The nanobody followed here covered a mostly helical surface of dynein light chain from Digenea, where leucine, phenylalanine and tyrosine side chains lay among charged and polar ones. Every structure described, and every gain, loss or lack of effect, was a computational estimate rather than a measurement.

Target sequence: MLQESNQKEYLQSDMNGQMRRTVLELCGEAFRLFRVEKDIASYVREGMRTQYPGIWHCIVGEKFGSAVSYESNTFINFYFDRYGILLFKAG

Starting nanobody: QVQLVESGGGLVQAGGSLRLSCAASGSISSFKYVGWYRQAPGKQREVVATSIRGMSLGYADSVKGRFTISRDNDKNTVDLQMNNLKPEDTADYYCRAAKGPSAYSGDNYWGQGTQVTVSS

Folding the sequences together gives this model.
């Protein structure tokens, strides 16, 4: 997987197209409504859990490293504006 | 079978105030997610405020400090207090509700809308 040359182009995911579209829609709403990273992460996580049952985790921040184990086809890590967003299912 | 009914729309001068209310055919308090949306002519419907149990209240930047969403247990409504209204707030306003913490479940409930017109 090639790393992006800037934050806006970074994307790692094994999600299918429909699931990725759901994530982008949830993020669009979250960033429209909230500014605190915790509230953004909560909104996105709850939205995913409602549409895709399971135990979901979401981290939002400007800069962080991560290493996680996750269920196949449920992982996405990307930048939205200056924020990194990590979302996956693991339970 | 769930019906949401908005009320309180109308014509108001710029700088004025309106209070919108959303009621459900049963009880609005049973819904964890309630959002107010608006759609101006020629634009996409957009979320402007949310009340989600267990989360902070959400507001779009264009309405922060002017609009307040609240749950009214006595009247069994979810209200949107709109102050310092601007012509750009002119739109149809819709209530959306879901039993879970997100409106993206298969049980999406919308009201019919109430028109708000802000004149200068």
């Amino acid at each position: 997987m090639l790393q992006e040359s800037n934050q806006k182009e970074y994307l790692q995911s094994d999600m299918n197209g429909q699931m990725r579209r759901t994530v982008l829609e949830l993020c669009g709403e979250a960033f429209r409504l909230f500014r605190v990273e915790k509230d953004i992460a909560s909104y996105v996580r709850e939205g995913m859990r409602t549409q895709y049952p399971g135990i979901w985790h979401c981290i939002v921040g400007e800069k962080f490293g991560s290493a996680v184990s996750y269920e196949s086809n449920t992982f996405i890590n990307f930048y939205f504006d200056r924020y990194g967003i990590l979302l996956f299912k693991a339970g | 079978q769930v019906q949401l009914v908005e009320s309180g729309g109308g014509l108001v001068q710029a700088g004025g105030s309106l209070r919108l209310s959303c009621a459900a055919s049963g009880s609005i308090s049973s819904f964890k997610y309630v959002g107010w949306y608006r759609q101006a002519p020629g634009k996409q419907r957009e979320v402007v405020a949310t009340s989600i149990r267990g989360m902070s209240l959400g507001y779009a930047d264009s309405v922060k400090g002017r609009f307040t969403i609240s749950r009214d247990n006595d009247k069994n409504t979810v209200d949107l207090q709109m102050n310092n209204l601007k012509p750009e707030d002119t739109a149809d306003y819709y209530c959306r509700a879901a039993k879970g913490p997100s409106a993206y479940s298969g049980d999406n409930y919308w009201g019919q809308g109430t028109q708000v017109t802000v004149s200068s």

Numbering runs sequentially along each chain, without an antibody scheme. Initially, the binder's CDR2 lay against target L33, F34 and Y43, its framework formed salt bridges with target R32 and R35, and CDR3 reached target L26, E29, E46, T50 and Q51. Each variant carried edits to the binder and was compared with the parent sequence, the best design up to that point. Only favorable variants were carried forward.

## Variant 1: K99R

K99R, in CDR3, was computed to be unfavorable. The lysine had no stable contact with the target, and the arginine variant could not be placed reliably. The contacts therefore left the cost of this charge-preserving edit unexplained.

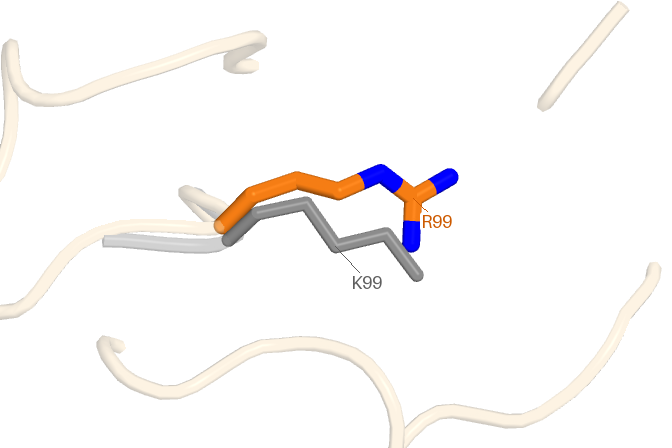
K99R on the parent's pose, old side chain gray and new orange; target residues, blue in other close-ups, are too distant to appear. In every panel, a dashed line is a polar contact in that particular model; only those that persist from model to model count as bonds in the text.

## Variant 2: S105R

The CDR3 edit S105R was computed to be favorable and entered the parent sequence. Serine had rested on target T50, whereas the longer arginine lay against target Q51. The pose also shifted: binder P101 left target E46 for L26 and G47, binder A60 lost target R32, and binder Y104 lost its hydrogen bond to target E29. The gain may have reflected this wider rearrangement.

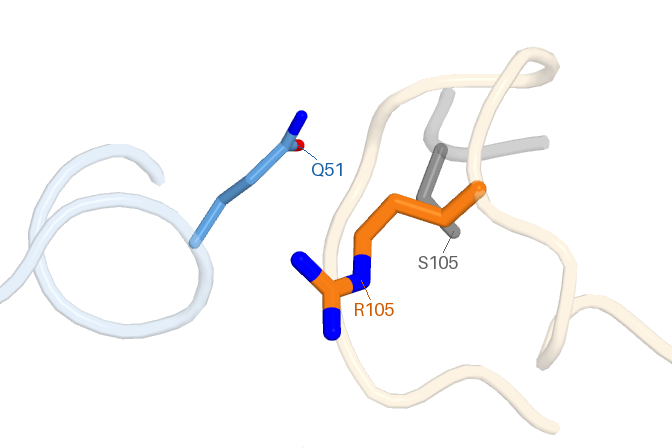
S105R beside target Q51, with the old binder laid onto the new pose.

## Variant 3: S56L

In CDR2, S56L gave an unfavorable computed result. Serine had only grazed target E46, and with leucine no dependable pose emerged. A larger, nonpolar side chain may have been poorly suited to this edge of the interface.

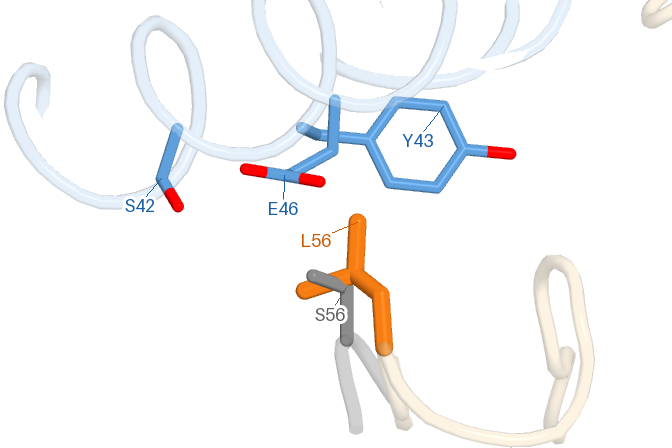
S56L with target S42, Y43 and E46.

## Variant 4: P101Q/R105Q

Together, the CDR3 edits P101Q/R105Q were computed to be strongly unfavorable. Proline had contacted target L26 and G47, and arginine target Q51; the variant's placement was uncertain. The loop lost both a backbone-restraining ring and a positive charge, and either loss could have mattered.

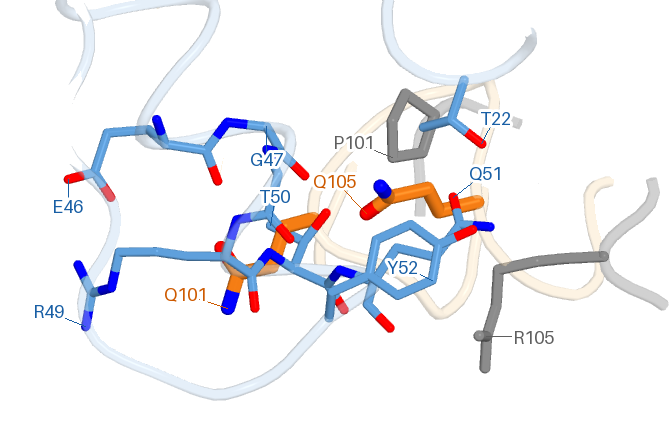
P101Q/R105Q on the parent's pose, with target residues including G47, T50 and Q51.

## Variant 5: S102R

A large unfavorable effect was computed for S102R. This CDR3 serine had sat against target T22 and made a backbone hydrogen bond to target Q51. Arginine may have been too bulky there, although no reliable pose was available to support that inference.

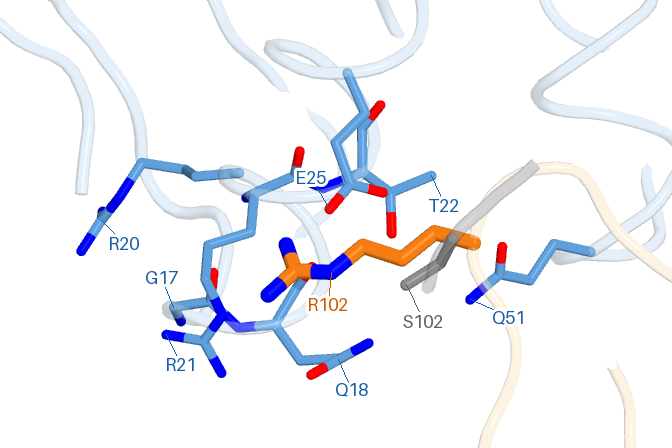
S102R on the parent's pose, with target residues including R21, T22 and Q51.

## Variant 6: S56A/G100M

S56A/G100M was computed to be markedly unfavorable. Binder S56 in CDR2 had brushed target E46, and binder G100 in CDR3 had brushed target T50 and Q51. The variant had no well-defined pose. Glycine permits backbone turns that methionine resists, so loop shape may have suffered, but the edits were not separated.

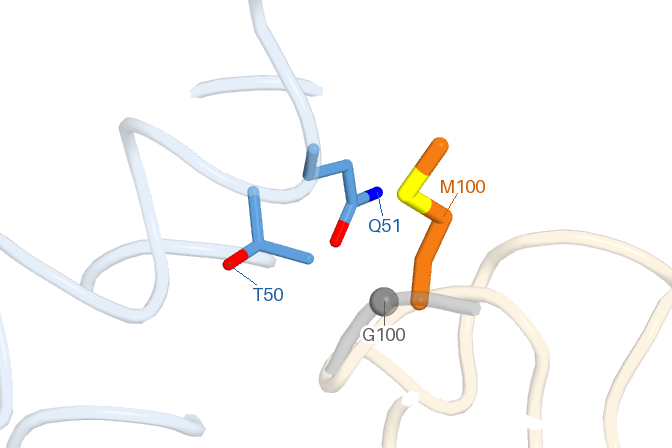
G100M with target T50 and Q51.

## Variant 7: L57P

The computed effect of L57P was favorable, and the edit was kept. Leucine and proline at this CDR2 position both made only marginal contact with target F34, so direct contacts did not explain the gain. Proline restricts backbone rotation and may have steadied the loop.

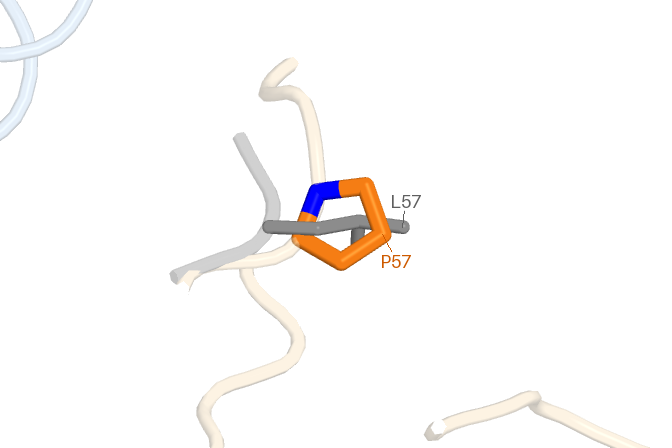
L57P with the old binder laid onto the new pose and no target residue near enough to draw.

## Variant 8: I52G

I52G, also in CDR2, was computed to be highly unfavorable. Isoleucine had packed against target Y43, and without it the binder could not be positioned with confidence. A branched hydrocarbon can cover an aromatic ring while glycine offers no side chain, so the edit probably removed an important hydrophobic contact.

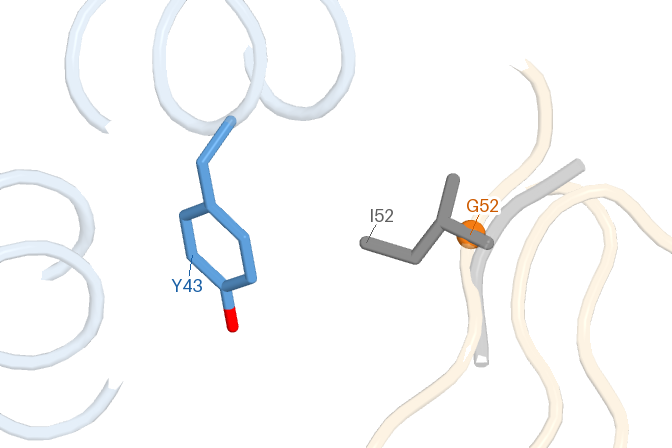
I52G on the parent's pose, beside target Y43.

## Variant 9: T50I/R53T

The CDR2 pair T50I/R53T was computed to be about neutral and was not adopted. Isoleucine at binder position 50 lay against target L33, just as threonine had, and position 53 made no lasting contact in either form. The extra hydrophobic surface found no new partner.

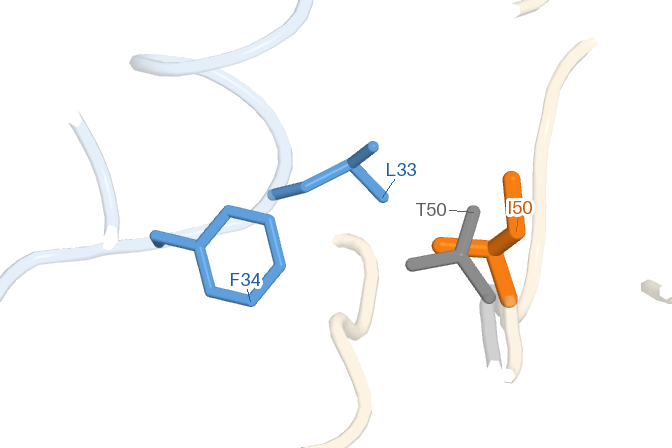
T50I with target L33 and F34.

## Variant 10: P101I

For P101I in CDR3, the computed outcome was unfavorable. Isoleucine kept proline's contacts, by then with target Y43 and G47, and added packing on target E46 and a backbone hydrogen bond to target T50. A longer list of contacts thus did not mean a better design. Proline's hold on the loop's shape may have been worth more.

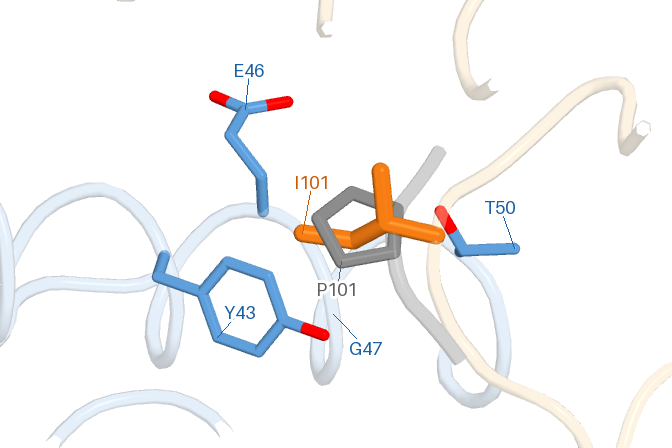
P101I with target Y43, E46, G47 and T50.

## Variant 11: K32A/M55G

K32A/M55G was computed to be unfavorable by a wide margin. Binder K32 in CDR1 had formed a salt bridge with target E46, though close to the like charge of target R49. Binder M55 in CDR2 had spread across target F34, D39, S42 and Y43. Neither replacement held a contact, and a new hydrogen bond from binder Y37 to target E29 apparently did not compensate. Losing methionine's broad packing was a plausible cause, but was not tested alone.

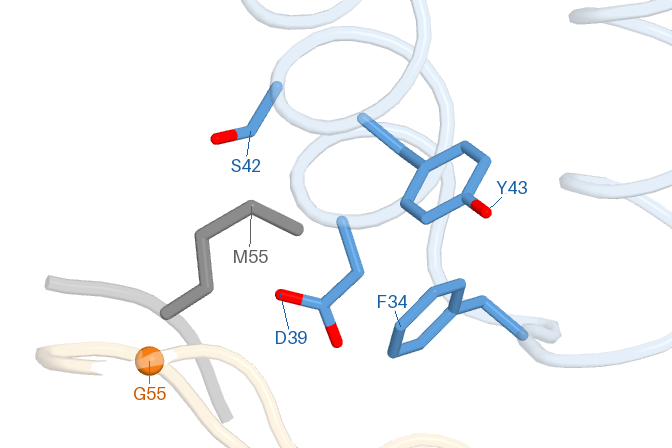
M55G with target F34, D39, S42 and Y43.

## Variant 12: S102N

S102N was computed to make little difference, leaving the parent sequence unchanged. Where the CDR3 serine had skimmed target E29, asparagine packed against it and gained a backbone hydrogen bond to it. Binder R105 also picked up contact with target Q51. New polar contacts must repay the cost of displacing water, which may explain the lack of benefit.

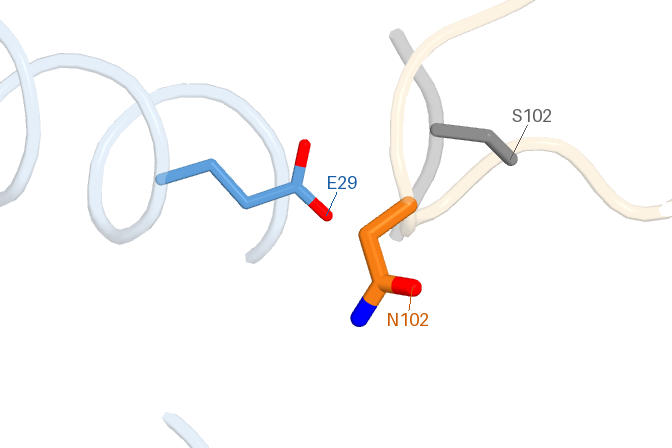
S102N beside target E29, with the old binder laid onto the new pose.

## Variant 13: S56L/S102G

The combination S56L/S102G was computed to be unfavorable. Binder position 56 remained in slight contact with target F34, while the glycine gained a backbone hydrogen bond to target E29. These contacts did not account for the decline, although S56L had already been unfavorable alone in an earlier parent sequence.

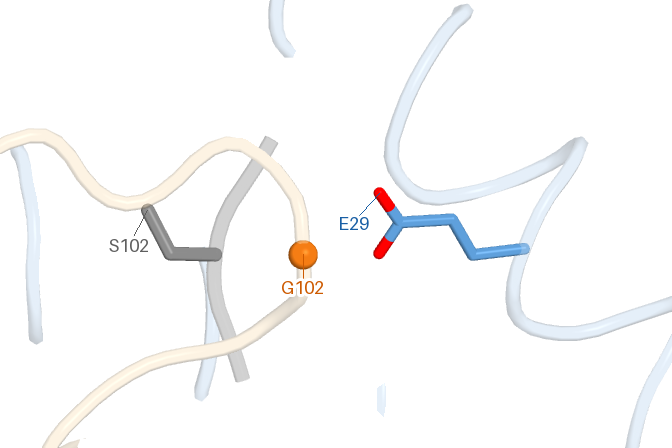
S102G beside target E29, with the old binder laid onto the new pose.

## Variant 14: G58F/P101M

Computation put G58F/P101M far on the unfavorable side. Binder G58 in CDR2 had lightly touched target L33 and F34, and binder P101 had rested on target Y43 and G47. No trustworthy pose remained. Crowding by phenylalanine and the loss of proline's rigidity were both possible causes.

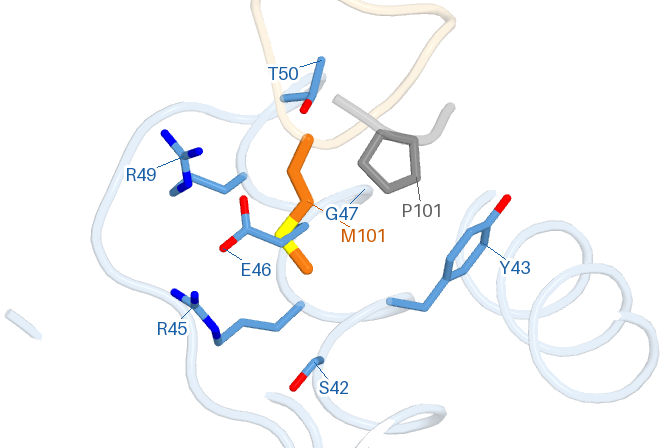
P101M on the parent's pose, with target residues including Y43, E46 and G47.

## Variant 15: K32A/Y33K

The CDR1 pair K32A/Y33K was computed to be favorable and joined the parent sequence. In effect, a lysine moved one place along the loop. Binder position 32 gave up its salt bridge to target E46, escaped target R49, and only grazed target T50. At position 33, a tyrosine that had hardly reached target Y43 became a lysine paired with target E29.

The pose shifted too. Framework Y37 and V47 settled against target E29, with the tyrosine hydrogen-bonding to it. Meanwhile binder Y59 lost its backbone hydrogen bond to target L33, and binder P101 left target Y43 and G47. A better-placed positive charge was a reasonable explanation, though neither edit was isolated.

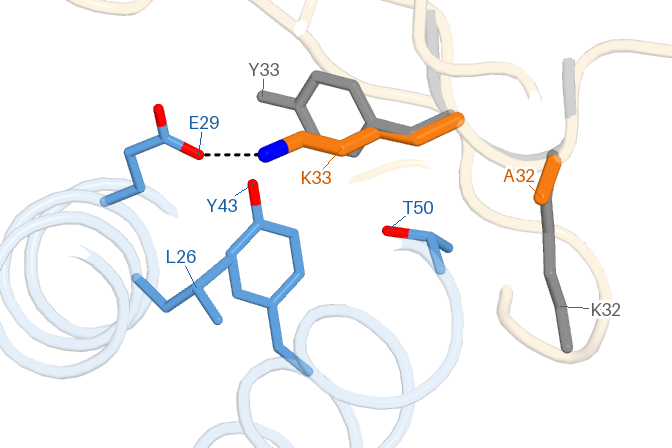
K32A/Y33K with target L26, E29, Y43 and T50, the old binder laid onto the new pose.

## Variant 16: T50I/R53T

Applied to the new parent sequence, T50I/R53T was computed to be unfavorable. Binder T50 now contacted both target L33 and Y43, and isoleucine kept only the first. Binder position 53 also lost a faint contact with target E46. A previously neutral pair had become costly, perhaps because the shifted pose gave it more to lose.

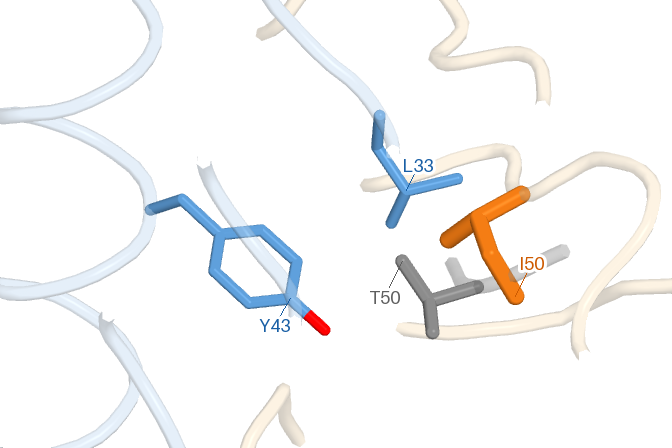
T50I with target L33 and Y43.

## Variant 17: T50I/S56L

A strongly unfavorable result was computed for T50I/S56L in CDR2. The threonine had lain against target L33 and Y43, and the serine had just reached target F34; the variant could not be placed convincingly. Both edits replaced a small hydroxyl-bearing side chain with a larger hydrocarbon, which may have disturbed the fit.

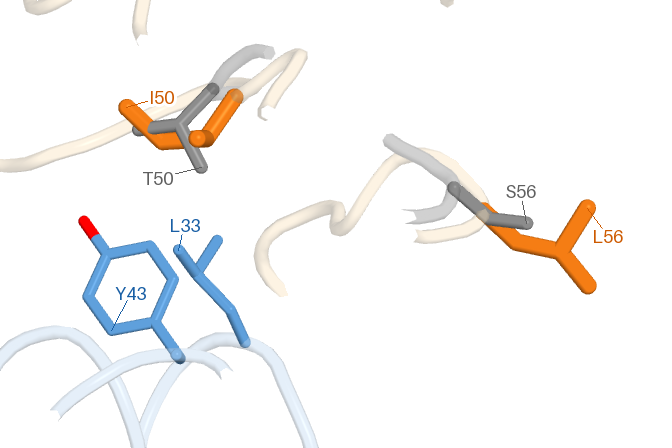
T50I/S56L with target L33 and Y43.

## Variant 18: K33R/P101L

K33R/P101L was computed to be very unfavorable. In CDR1, lysine's salt bridge to target E29 gave way to glancing arginine contacts scattered from target L26 to Q51. In CDR3, proline had covered target T50, Q51, Y52 and P53, whereas leucine held no steady contact. Binder T50 gained target F34, and binder G100 a backbone hydrogen bond to target R49, but these seemingly could not offset the combined losses.

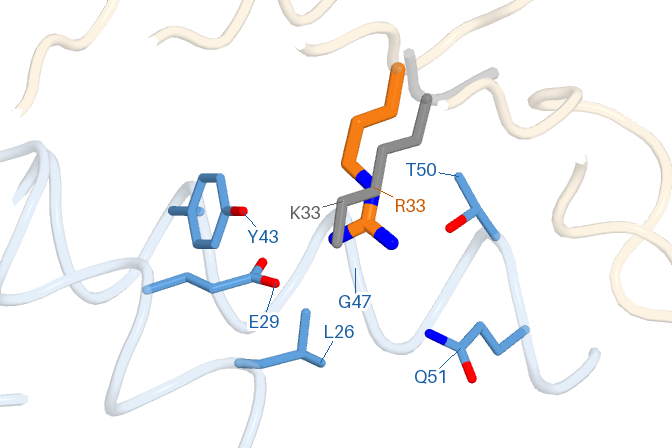
K33R with target L26, E29, Y43, G47, T50 and Q51.

## Variant 19: R53T/A98T

R53T/A98T was computed to be favorable, and both edits were retained. In CDR2, position 53 lost its slight contact with target E46. In CDR3, threonine packed against target T50, which alanine had scarcely reached. The slightly larger side chain may have filled a gap, but removing the arginine could also have contributed.

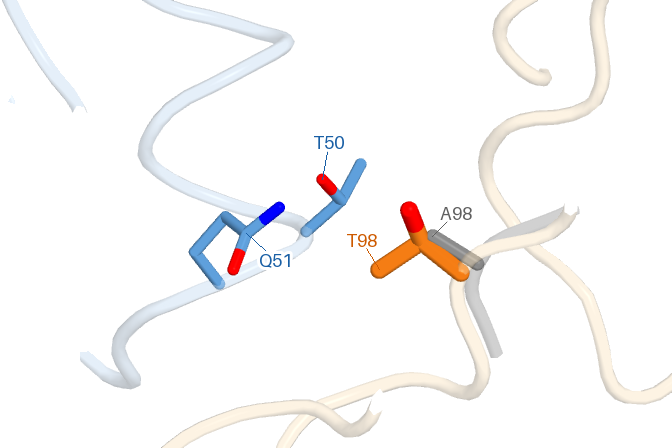
A98T with target T50 and Q51.

## What the predictions favored

The best design overall carried K32A/Y33K/R53T/L57P/A98T/S105R. It was computed to be far more favorable than the start, and its interface was predicted with moderate confidence.

Final nanobody: QVQLVESGGGLVQAGGSLRLSCAASGSISSFAKVGWYRQAPGKQREVVATSITGMSPGYADSVKGRFTISRDNDKNTVDLQMNNLKPEDTADYYCRATKGPSAYRGDNYWGQGTQVTVSS

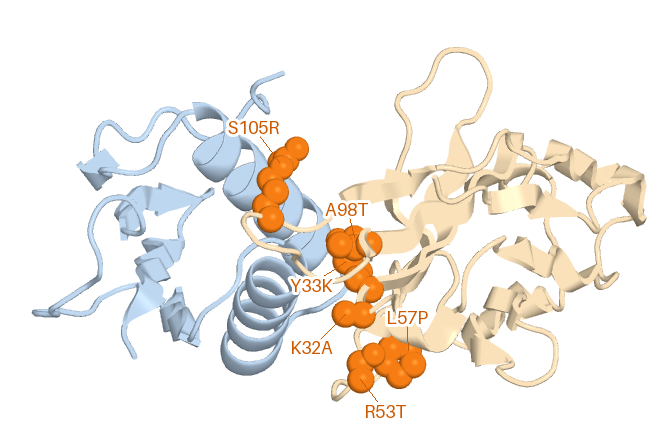
The final complex, with the target pale blue, the binder pale orange and side chains that differ from the start as orange spheres.

The predictions favored a binder that covered target L33, F34 and Y43 with nonpolar V47, I52 and M55 and the compact T50. Complementary charges surrounded this patch: binder K33 met target E29, binder R96 met target E25 and E29, and binder E46 and D61 met target R32 and R35, respectively. Binder Y37 added a hydrogen bond to target E29.

Along target T50 to P53, the preferred binder residues were small or rigid: A32, T98 and P101. Binder G106 and N108 hydrogen-bonded to target Q51, and the long binder R105 reached target Q18 and Y52. Proline was also favored at binder position 57, despite little direct contact.

The predictions argued against stripping the side chain from binder I52, replacing P101, or introducing leucine at 56 or arginine at 99 or 102. M55G, G58F, G100M, K33R and, in the later pose, T50I were also suspect, though tested only in pairs. Overall, this target favored close-fitting side chains and well-placed charges over added hydrophobic bulk.